# Nanobody variants against holo-[acyl-carrier-protein] synthase

The target is holo-[acyl-carrier-protein] synthase from Bacilli.

Target sequence: MKYMINGLGTDIIEIERIQSVNKDDRLARRILSDEELAKYMSIKNTERKLEYLAGRFAGKEAYAKALGTGIGALNFKHIEILNDDDGKPYIVNTNSLISISHSKQYATATVIIMSDN

Starting nanobody, numbered sequentially along its chain: QLQLVESGGGLVQPGGSLRLSCAASGFDIDDLQMAWVRQPHGKGLEYIATILVILGNTWYSDSVKGRFTISRDNAKNTLYLQMNSLKPEDTAMYYCARLDPSSSSPSIDYKGQGTQVTVSS

In silico complex, binder last:
Amino acid sequence: MKYMINGLGTDIIEIERIQSVNKDDRLARRILSDEELAKYMSIKNTERKLEYLAGRFAGKEAYAKALGTGIGALNFKHIEILNDDDGKPYIVNTNSLISISHSKQYATATVIIMSDN
Amino acid sequence: QLQLVESGGGLVQPGGSLRLSCAASGFDIDDLQMAWVRQPHGKGLEYIATILVILGNTWYSDSVKGRFTISRDNAKNTLYLQMNSLKPEDTAMYYCARLDPSSSSPSIDYKGQGTQVTVSS
């Protein structure tokens, strides 16, 4: 199996910054797909909700950076990040790898875009 | 009444600077993703800078990255584009635009009437 890397992107965001602009779930409704929003709304713990949202934002930012296509191609709702049966994140309909991590204060994500051979 | 009114365009020499303004009314820019787009004469629209206003995150096309800066003043409900190191290739009609986040692809929900920028000796 051959892997060719077409792009690499990373992003980091303060969870407090996400919280400050997400009153009444406004940010979540702006940037999450329908399926992502349903997952977000099902989380009862407030800190876990914010971690989820911040991680998805960082993931979408990292994907946009990895594409290198710039502005105009970016639509946050349509960069859909779900979890597989093992709980690992993936970006729907892309040939990419994504990893998302967080601490108490930050969420970060890294995306590698691979070429189809 | 929904309005976007661009201003600040004009004639400038290569290497010069201009600051464009976009006054928004009828909606709060803080709730949206906003953009500057441009259209050179006889050509299509080019996205040059966007901002997710609520977070202040910005993106730039490669053609303007490092030279242009998008910003906003939420108290004035106004979007700005600071343009430095201008080149003849930057000559275009510049529009402020509101982006539709629900579209399956990036799309302009509403744009103003534009302000002309001409970069010439």

All structures and outcomes here are computed predictions, not experimental measurements.

## Tyrosine in place of Ile54

Tyrosine in place of Ile54 is predicted to diminish binding relative to the starting nanobody, the initial reference. The isoleucine rests against Val21, on a target helix. The variant cannot be placed reliably on the target, so the tyrosine's contacts are unknown, but its ring may be too bulky here.

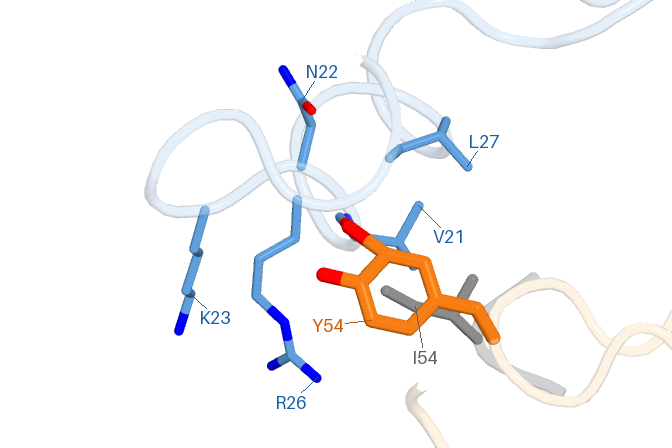
Tyrosine (orange) in place of Ile54 (gray), with target Val21, Arg26 and Leu27 among the residues in blue. The close-ups each come from a single predicted structure, whose polar contacts are dashed; the text goes by what most predictions agree on, which may be fewer bonds.

## Glutamine in place of Leu55

Glutamine in place of Leu55 brings a large predicted loss. The leucine nestles among target Arg17, Val21, Leu27 and Phe57, and its backbone hydrogen-bonds to Arg17. No dependable pose emerges with glutamine, whose polar amide probably suits these largely hydrophobic surroundings poorly.

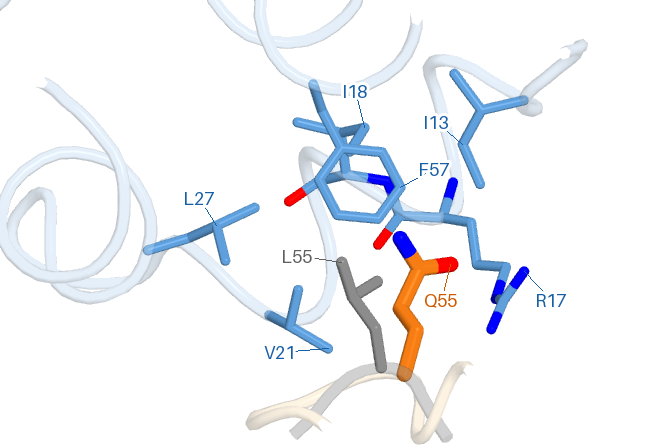
Glutamine in place of Leu55, overlaid on the reference pose with target Arg17, Val21, Leu27 and Phe57.

## Mutations at Leu32, Ile54, Asp100 and Ser102

This variant has glutamate in place of Leu32, leucine in place of Ile54, serine in place of Asp100 and asparagine in place of Ser102. It is a better predicted binder and becomes the reference.

Leu54 reaches target Arg26 and Leu27 as well as Val21, and Ser100 makes a backbone hydrogen bond to target Asn75, which the aspartate only grazed. Position 32 stays at the fringe of target Arg30, while position 102 loses its faint contact with target His78. The binder also gives up the packing of Leu52 against target Phe57, along with backbone hydrogen bonds from Asp31 to target Arg30 and from Ser103 to target Asn75. The new contacts may outweigh these losses, but no single mutation can be credited.

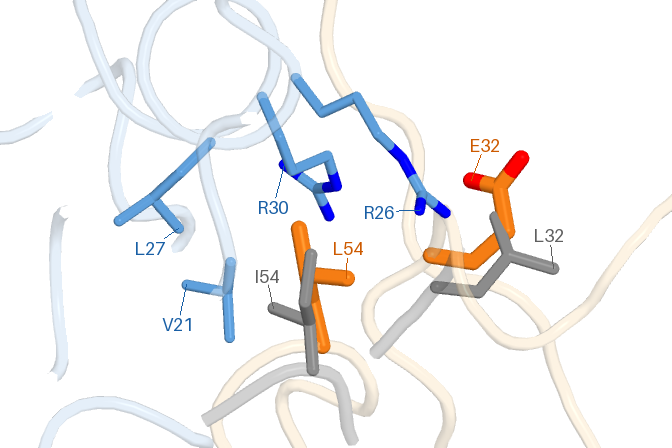
Leucine in place of Ile54 and glutamate in place of Leu32, with target Val21, Arg26, Leu27 and Arg30.

## Threonine in place of Asp28

Threonine in place of Asp28 is predicted to boost binding and is carried forward. Neither residue touches the target consistently. Elsewhere, binder Leu52 moves from target Phe76 to Ile31, binder Asn102 gains a backbone hydrogen bond to target His78, and binder Asp30 loses a salt bridge to target Arg26. The effect seems indirect, and the contacts offer no clear explanation.

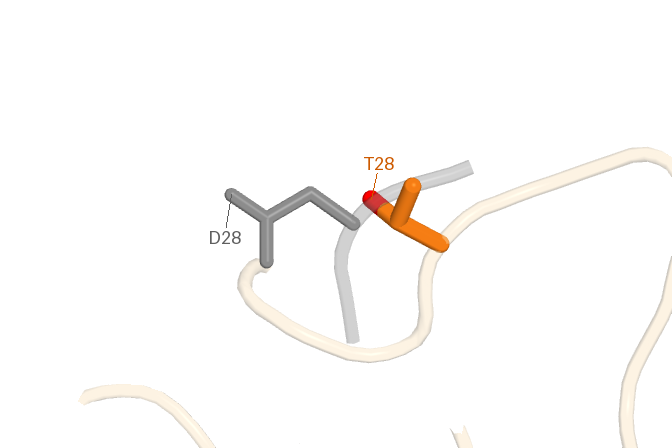
Threonine in place of Asp28, with no target residue near enough to be drawn.

## Lysine in place of Trp59

With lysine in place of Trp59, the nanobody is a poorer predicted binder. Tryptophan hydrogen-bonds to target Glu61 while lying against that residue, Leu74 and Phe76. Lysine forms a salt bridge with Glu61 but supplies none of the packing, which suggests that a charge pair cannot replace the broad ring. Binder Leu52 also loses its contact with target Ile31, and binder Asn57 its hydrogen bond to target Arg17.

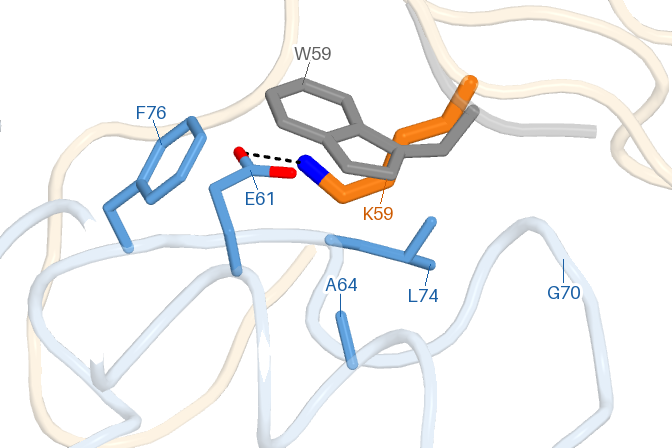
Lysine in place of Trp59, with target Glu61, Leu74 and Phe76.

## Isoleucine in place of Thr50

Isoleucine in place of Thr50 is predicted to be strongly deleterious. Threonine only brushes target Leu74, whereas isoleucine presses against both Ile71 and Leu74 in that loop. The nanobody shifts, however. Although it gains polar contacts elsewhere, its Tyr47 and Leu52 no longer lie against target Gly72 and Ile31, and its Asn57 loses the hydrogen bond to target Arg17. The larger side chain appears to gain local packing at the expense of the overall fit.

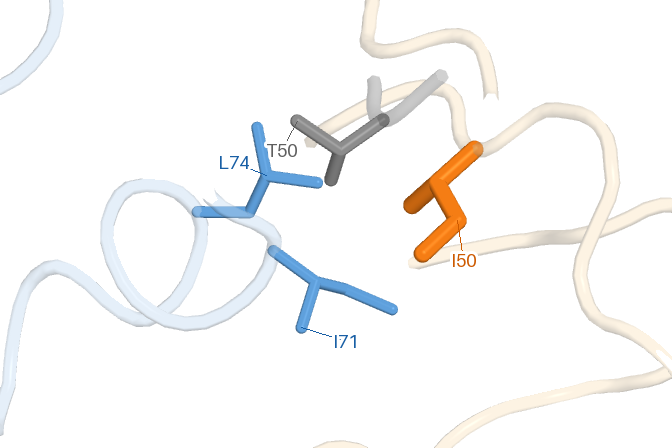
Isoleucine in place of Thr50, with target Ile71 and Leu74.

## Lysine in place of Gln33

Lysine in place of Gln33 is predicted to diminish binding sharply. Glutamine hydrogen-bonds to the target backbone at Leu74 and Phe76, while lysine bonds at Gly72 and Leu74. Binder Pro101 and Ser103 gain backbone hydrogen bonds to target Asn75, but binder Tyr47 cedes target Gly72 to binder Trp59, and binder Leu52 leaves target Ile31. One plausible cost is burying a positive charge near target Arg30.

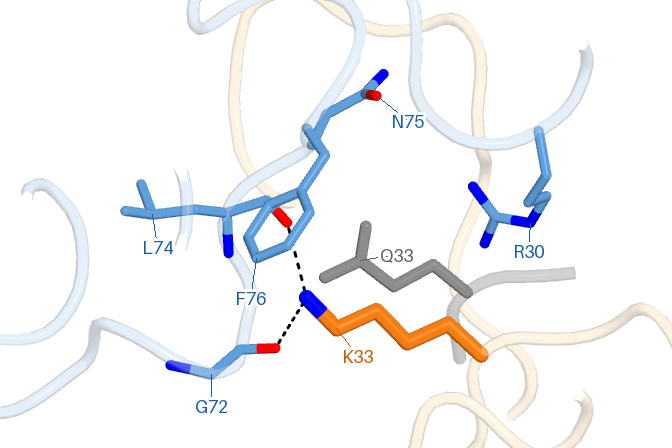
Lysine in place of Gln33, with target Arg30, Gly72, Leu74 and Phe76.

## Mutations at Glu32, Asn57, Asn102 and Ser107

Serine in place of Glu32, arginine in place of Asn57, serine in place of Asn102 and valine in place of Ser107 together give a predicted loss. Position 57 trades its hydrogen bond to target Arg17 for salt bridges with target Asp11 and Glu61 and packing against target Phe57. Ser102 keeps the backbone hydrogen bond to target His78, and positions 32 and 107 remain peripheral. With further contacts appearing elsewhere, the interface does not explain the loss, and none of these mutations is kept.

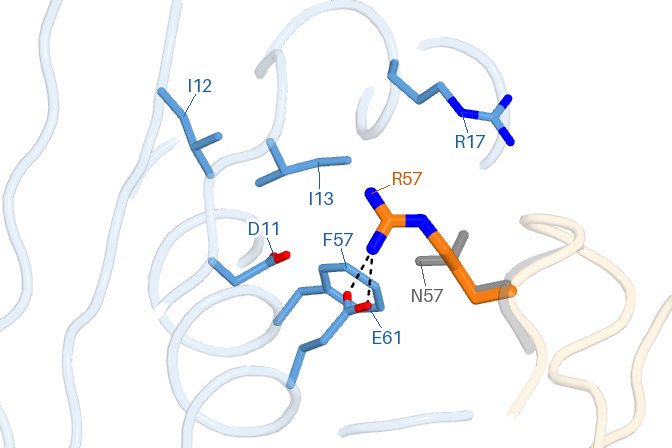
Arginine in place of Asn57 in the combined variant, with target Asp11, Arg17, Phe57 and Glu61.

## Arginine in place of Asn57

On its own, arginine in place of Asn57 is predicted to be neutral, and the reference keeps asparagine. Arginine again pairs with target Asp11 and Glu61 and leans on target Phe57. It also brings a positive charge close to target Arg17, the asparagine's hydrogen-bond partner, and repulsion may cancel the benefit. The previous variant's loss therefore probably involves its other mutations.

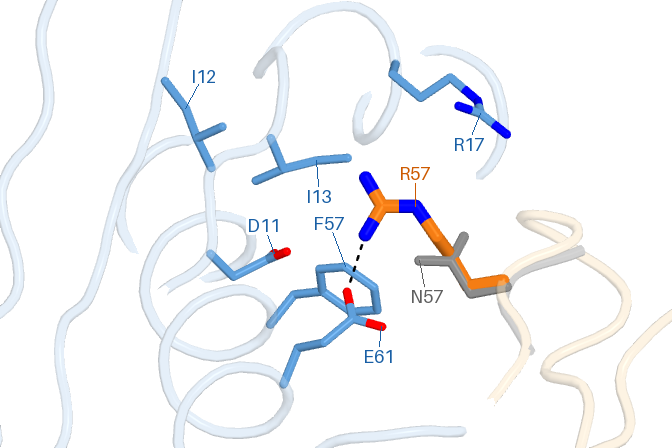
Arginine alone in place of Asn57, with target Asp11, Arg17, Phe57 and Glu61.

## Tryptophan in place of Asp31

Tryptophan in place of Asp31 makes a much poorer predicted binder. Aspartate forms a salt bridge with target Arg26, whereas tryptophan merely rests against it. Binder Leu54 loses its own contact with that arginine, and the links from binder Tyr47 and Asn102 to target Gly72 and His78 also disappear. A complementary charge seems more useful here than added surface.

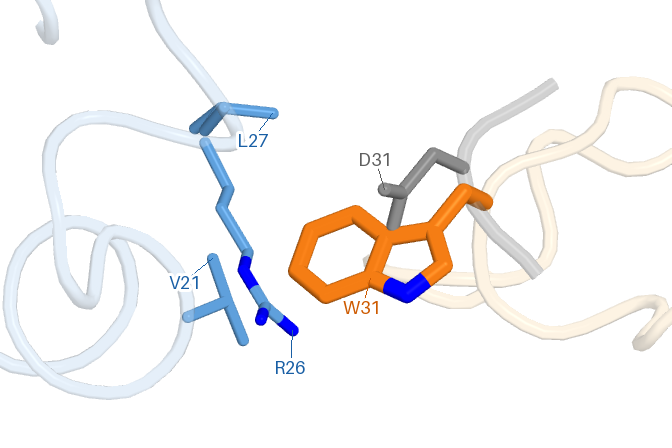
Tryptophan in place of Asp31, with target Val21, Arg26 and Leu27.

## Isoleucine in place of Gln33

Isoleucine in place of Gln33 leaves predicted binding about the same and is not adopted. Hydrogen bonds to the target backbone give way to packing against target Arg30 and Phe76. Binder Pro101 also meets Arg30, while binder Ser100 and Asn102 lose their backbone hydrogen bonds to the target. Nonpolar contact can apparently stand in for the glutamine's polar interactions.

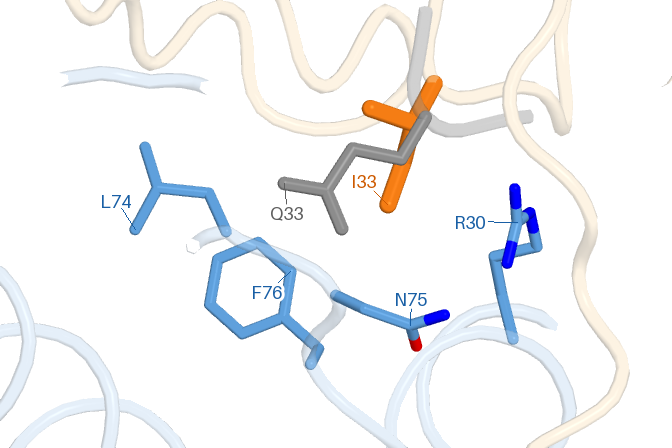
Isoleucine in place of Gln33, with target Arg30, Leu74, Asn75 and Phe76.

## Tyrosine in place of Leu54

Tyrosine in place of Leu54 produces a large predicted loss. Leucine fits against target Arg26 and Leu27, but the variant has no trustworthy pose. Tyrosine thus ranks below both isoleucine and leucine here, consistent with a site that prefers a compact aliphatic group.

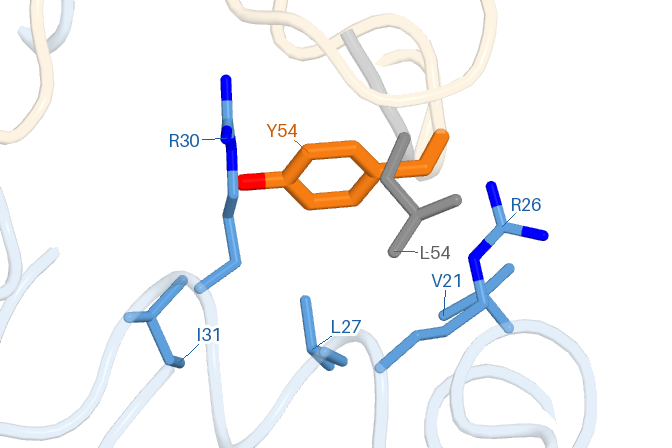
Tyrosine in place of Leu54, with target Val21, Arg26, Leu27, Arg30 and Ile31.

## Mutations at Gln33, Leu54, Asn57 and Leu99

Glutamate in place of Gln33, tryptophan in place of Leu54, glutamate in place of Asn57 and histidine in place of Leu99 are together predicted to be highly deleterious. Each replaces an interface residue: Gln33 bonds to the target backbone, Leu54 touches target Arg26 and Leu27, and Asn57 bonds to target Arg17. Leu99 lies against target Asn75 and makes a backbone hydrogen bond to target Arg30. The variant's placement is uncertain, and although bulk at position 54 is a suspect, the effects cannot be separated.

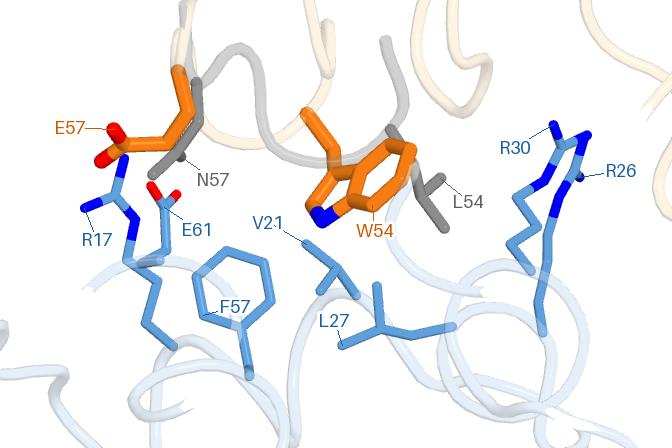
Tryptophan in place of Leu54 and glutamate in place of Asn57, with target Arg17, Arg26, Leu27, Phe57 and Glu61.

## Mutations at Asp31, Glu32, Ser103 and Ser107

A variant with glycine in place of Asp31, serine in place of Glu32, aspartate in place of Ser103 and glutamate in place of Ser107 is a far poorer predicted binder. It removes the carboxylate at position 31 that pairs with target Arg26, and replaces Ser103, which hydrogen-bonds to the backbone of target Asp34. Glu32 and Ser107 make only glancing contacts in the reference. The missing salt bridge may contribute, but with several mutations and no reliable pose, the cause stays open.

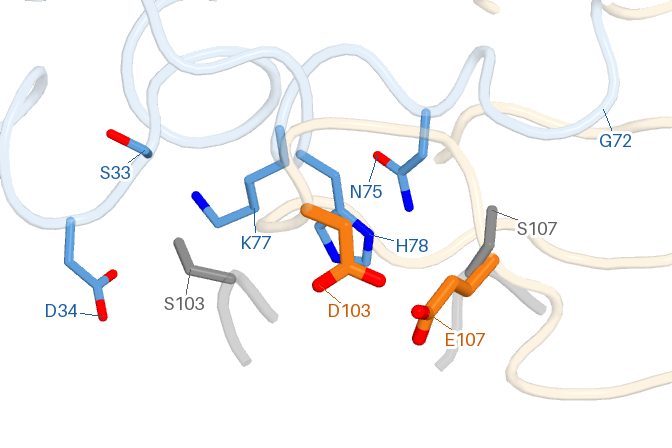
Aspartate in place of Ser103 and glutamate in place of Ser107, overlaid on the reference pose with target Asp34, Asn75, Lys77 and His78.

## Isoleucine in place of Asp31

Isoleucine in place of Asp31 is predicted to diminish binding greatly. The salt bridge is replaced by packing against target Val21, Arg26, Leu27 and Arg30, and the nanobody moves. Binder Asp30 now pairs with Arg26, but binder Tyr47, Leu52 and Leu54 part from target Gly72, Ile31 and Arg26, respectively. As with tryptophan, hydrophobic contact seems unable to replace the aspartate, which may help hold the pose.

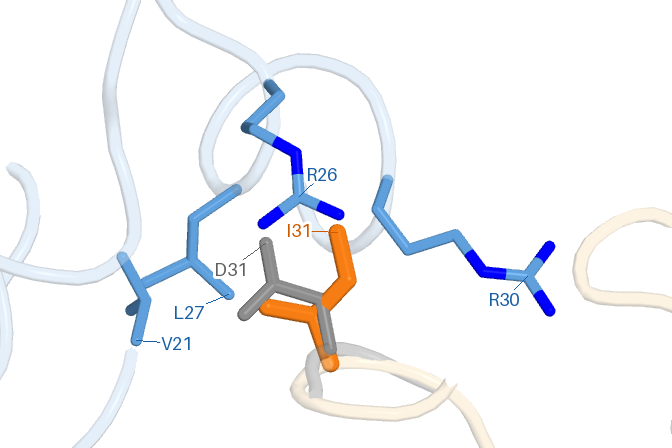
Isoleucine in place of Asp31, with the reference overlaid on the variant's pose beside target Val21, Arg26, Leu27 and Arg30.

## Tyrosine in place of Gln33

For tyrosine in place of Gln33, the predicted loss is large. The ring contacts target Arg30 but gives up the hydrogen bonds to the backbone of target Leu74 and Phe76, and binder Leu52 loses touch with target Ile31. Unlike isoleucine, tyrosine gains no packing against Phe76 in return. Its length or its hydroxyl may be hard to accommodate.

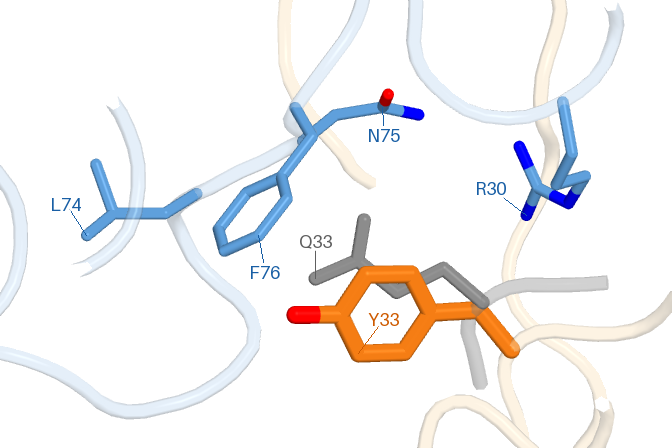
Tyrosine in place of Gln33, with target Arg30, Leu74, Asn75 and Phe76.

## Aspartate in place of Leu55

Aspartate in place of Leu55 is predicted to be severely deleterious. It removes the side chain seated among target Arg17, Val21, Leu27 and Phe57, and the complex cannot be modelled with confidence. Although aspartate could in principle pair with Arg17, this result and the glutamine variant both point to a need for a hydrophobic group.

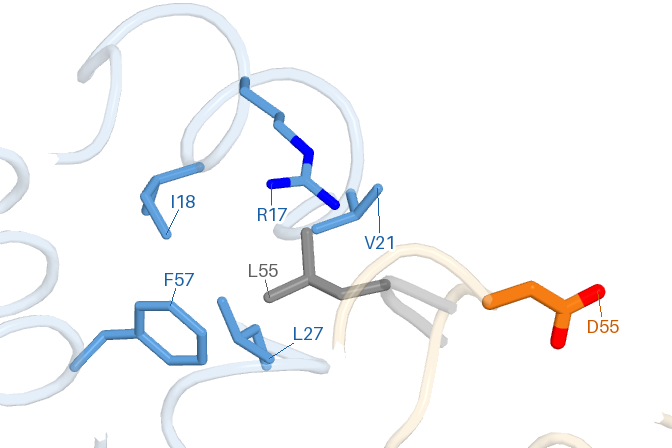
Aspartate in place of Leu55, overlaid on the reference pose with target Arg17, Val21, Leu27 and Phe57.

## Glycine in place of Asn57

Glycine in place of Asn57 yields a much poorer predicted binder, with no well-defined pose. The side chain that hydrogen-bonds to target Arg17 is gone. Since arginine is tolerated without that bond, the likelier problem is empty space or a more flexible binder backbone.

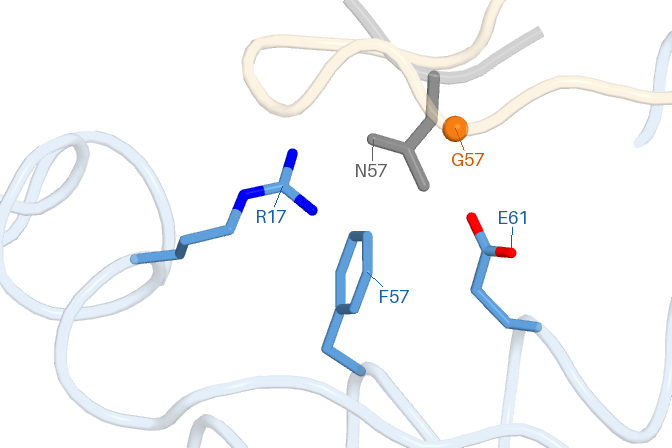
Glycine in place of Asn57, with target Arg17, Phe57 and Glu61.

## Phenylalanine in place of Gln33

Phenylalanine in place of Gln33 is predicted to be beneficial and joins the reference. It exchanges the hydrogen bonds to the target backbone for packing against target Arg30, Ile31 and Phe76. Binder Leu52 loses its contact with Ile31, and binder Asn102 its backbone hydrogen bond to target His78. Phenylalanine reaches Ile31 where isoleucine does not, and so probably fills the site more completely. The contrast with tyrosine suggests that the ring fits but an added hydroxyl does not.

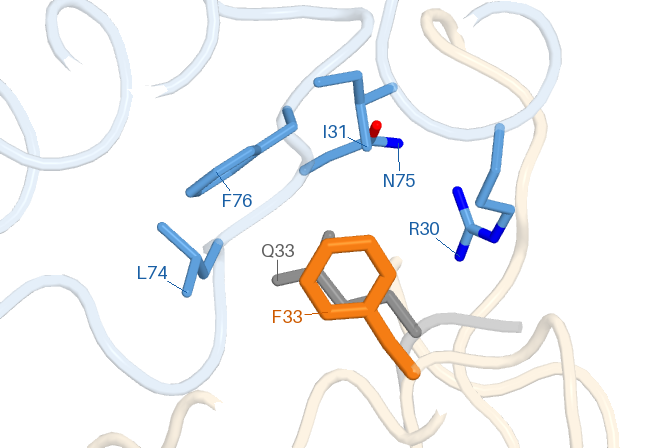
Phenylalanine in place of Gln33, with target Arg30, Ile31, Leu74 and Phe76.

## The resulting nanobody

The Phe33 variant ranks highest in the series and is a far better predicted binder than the starting nanobody. It also carries the mutations to Thr28, Glu32, Leu54, Ser100 and Asn102.

Final sequence: QLQLVESGGGLVQPGGSLRLSCAASGFTIDDEFMAWVRQPHGKGLEYIATILVLLGNTWYSDSVKGRFTISRDNAKNTLYLQMNSLKPEDTAMYYCARLSPNSSSPSIDYKGQGTQVTVSS

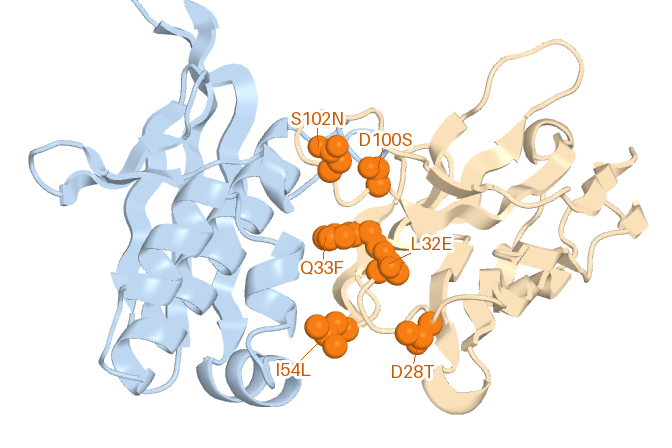
The whole final complex, with the target in pale blue, the nanobody in pale orange and side chains that differ from the start as orange spheres.

## What the target wants from a binder

The predictions favor a closely fitted hydrophobic center. On the binder, Phe33 covers target Arg30, Ile31 and Phe76, while Leu54 and Leu55 together meet target Arg17, Val21, Arg26, Leu27 and Phe57. Binder Trp59 combines packing against target Ile71, Leu74 and Phe76 with a hydrogen bond to target Glu61.

Around that center, they favor aspartate at binder position 31 to pair with target Arg26, and a small threonine at position 50, which sits with Tyr47 against the target loop at Ile71 and Gly72. Binder position 57 accepts asparagine or arginine beside target Phe57.

In the binder, the predictions argue against tyrosine at 54, polar or charged groups at 55, lysine or tyrosine at 33, hydrophobic residues at 31, isoleucine at 50, glycine at 57 and lysine at 59. Extra packing or a new salt bridge does not by itself bring a predicted gain, particularly when the rest of the interface must move to make room.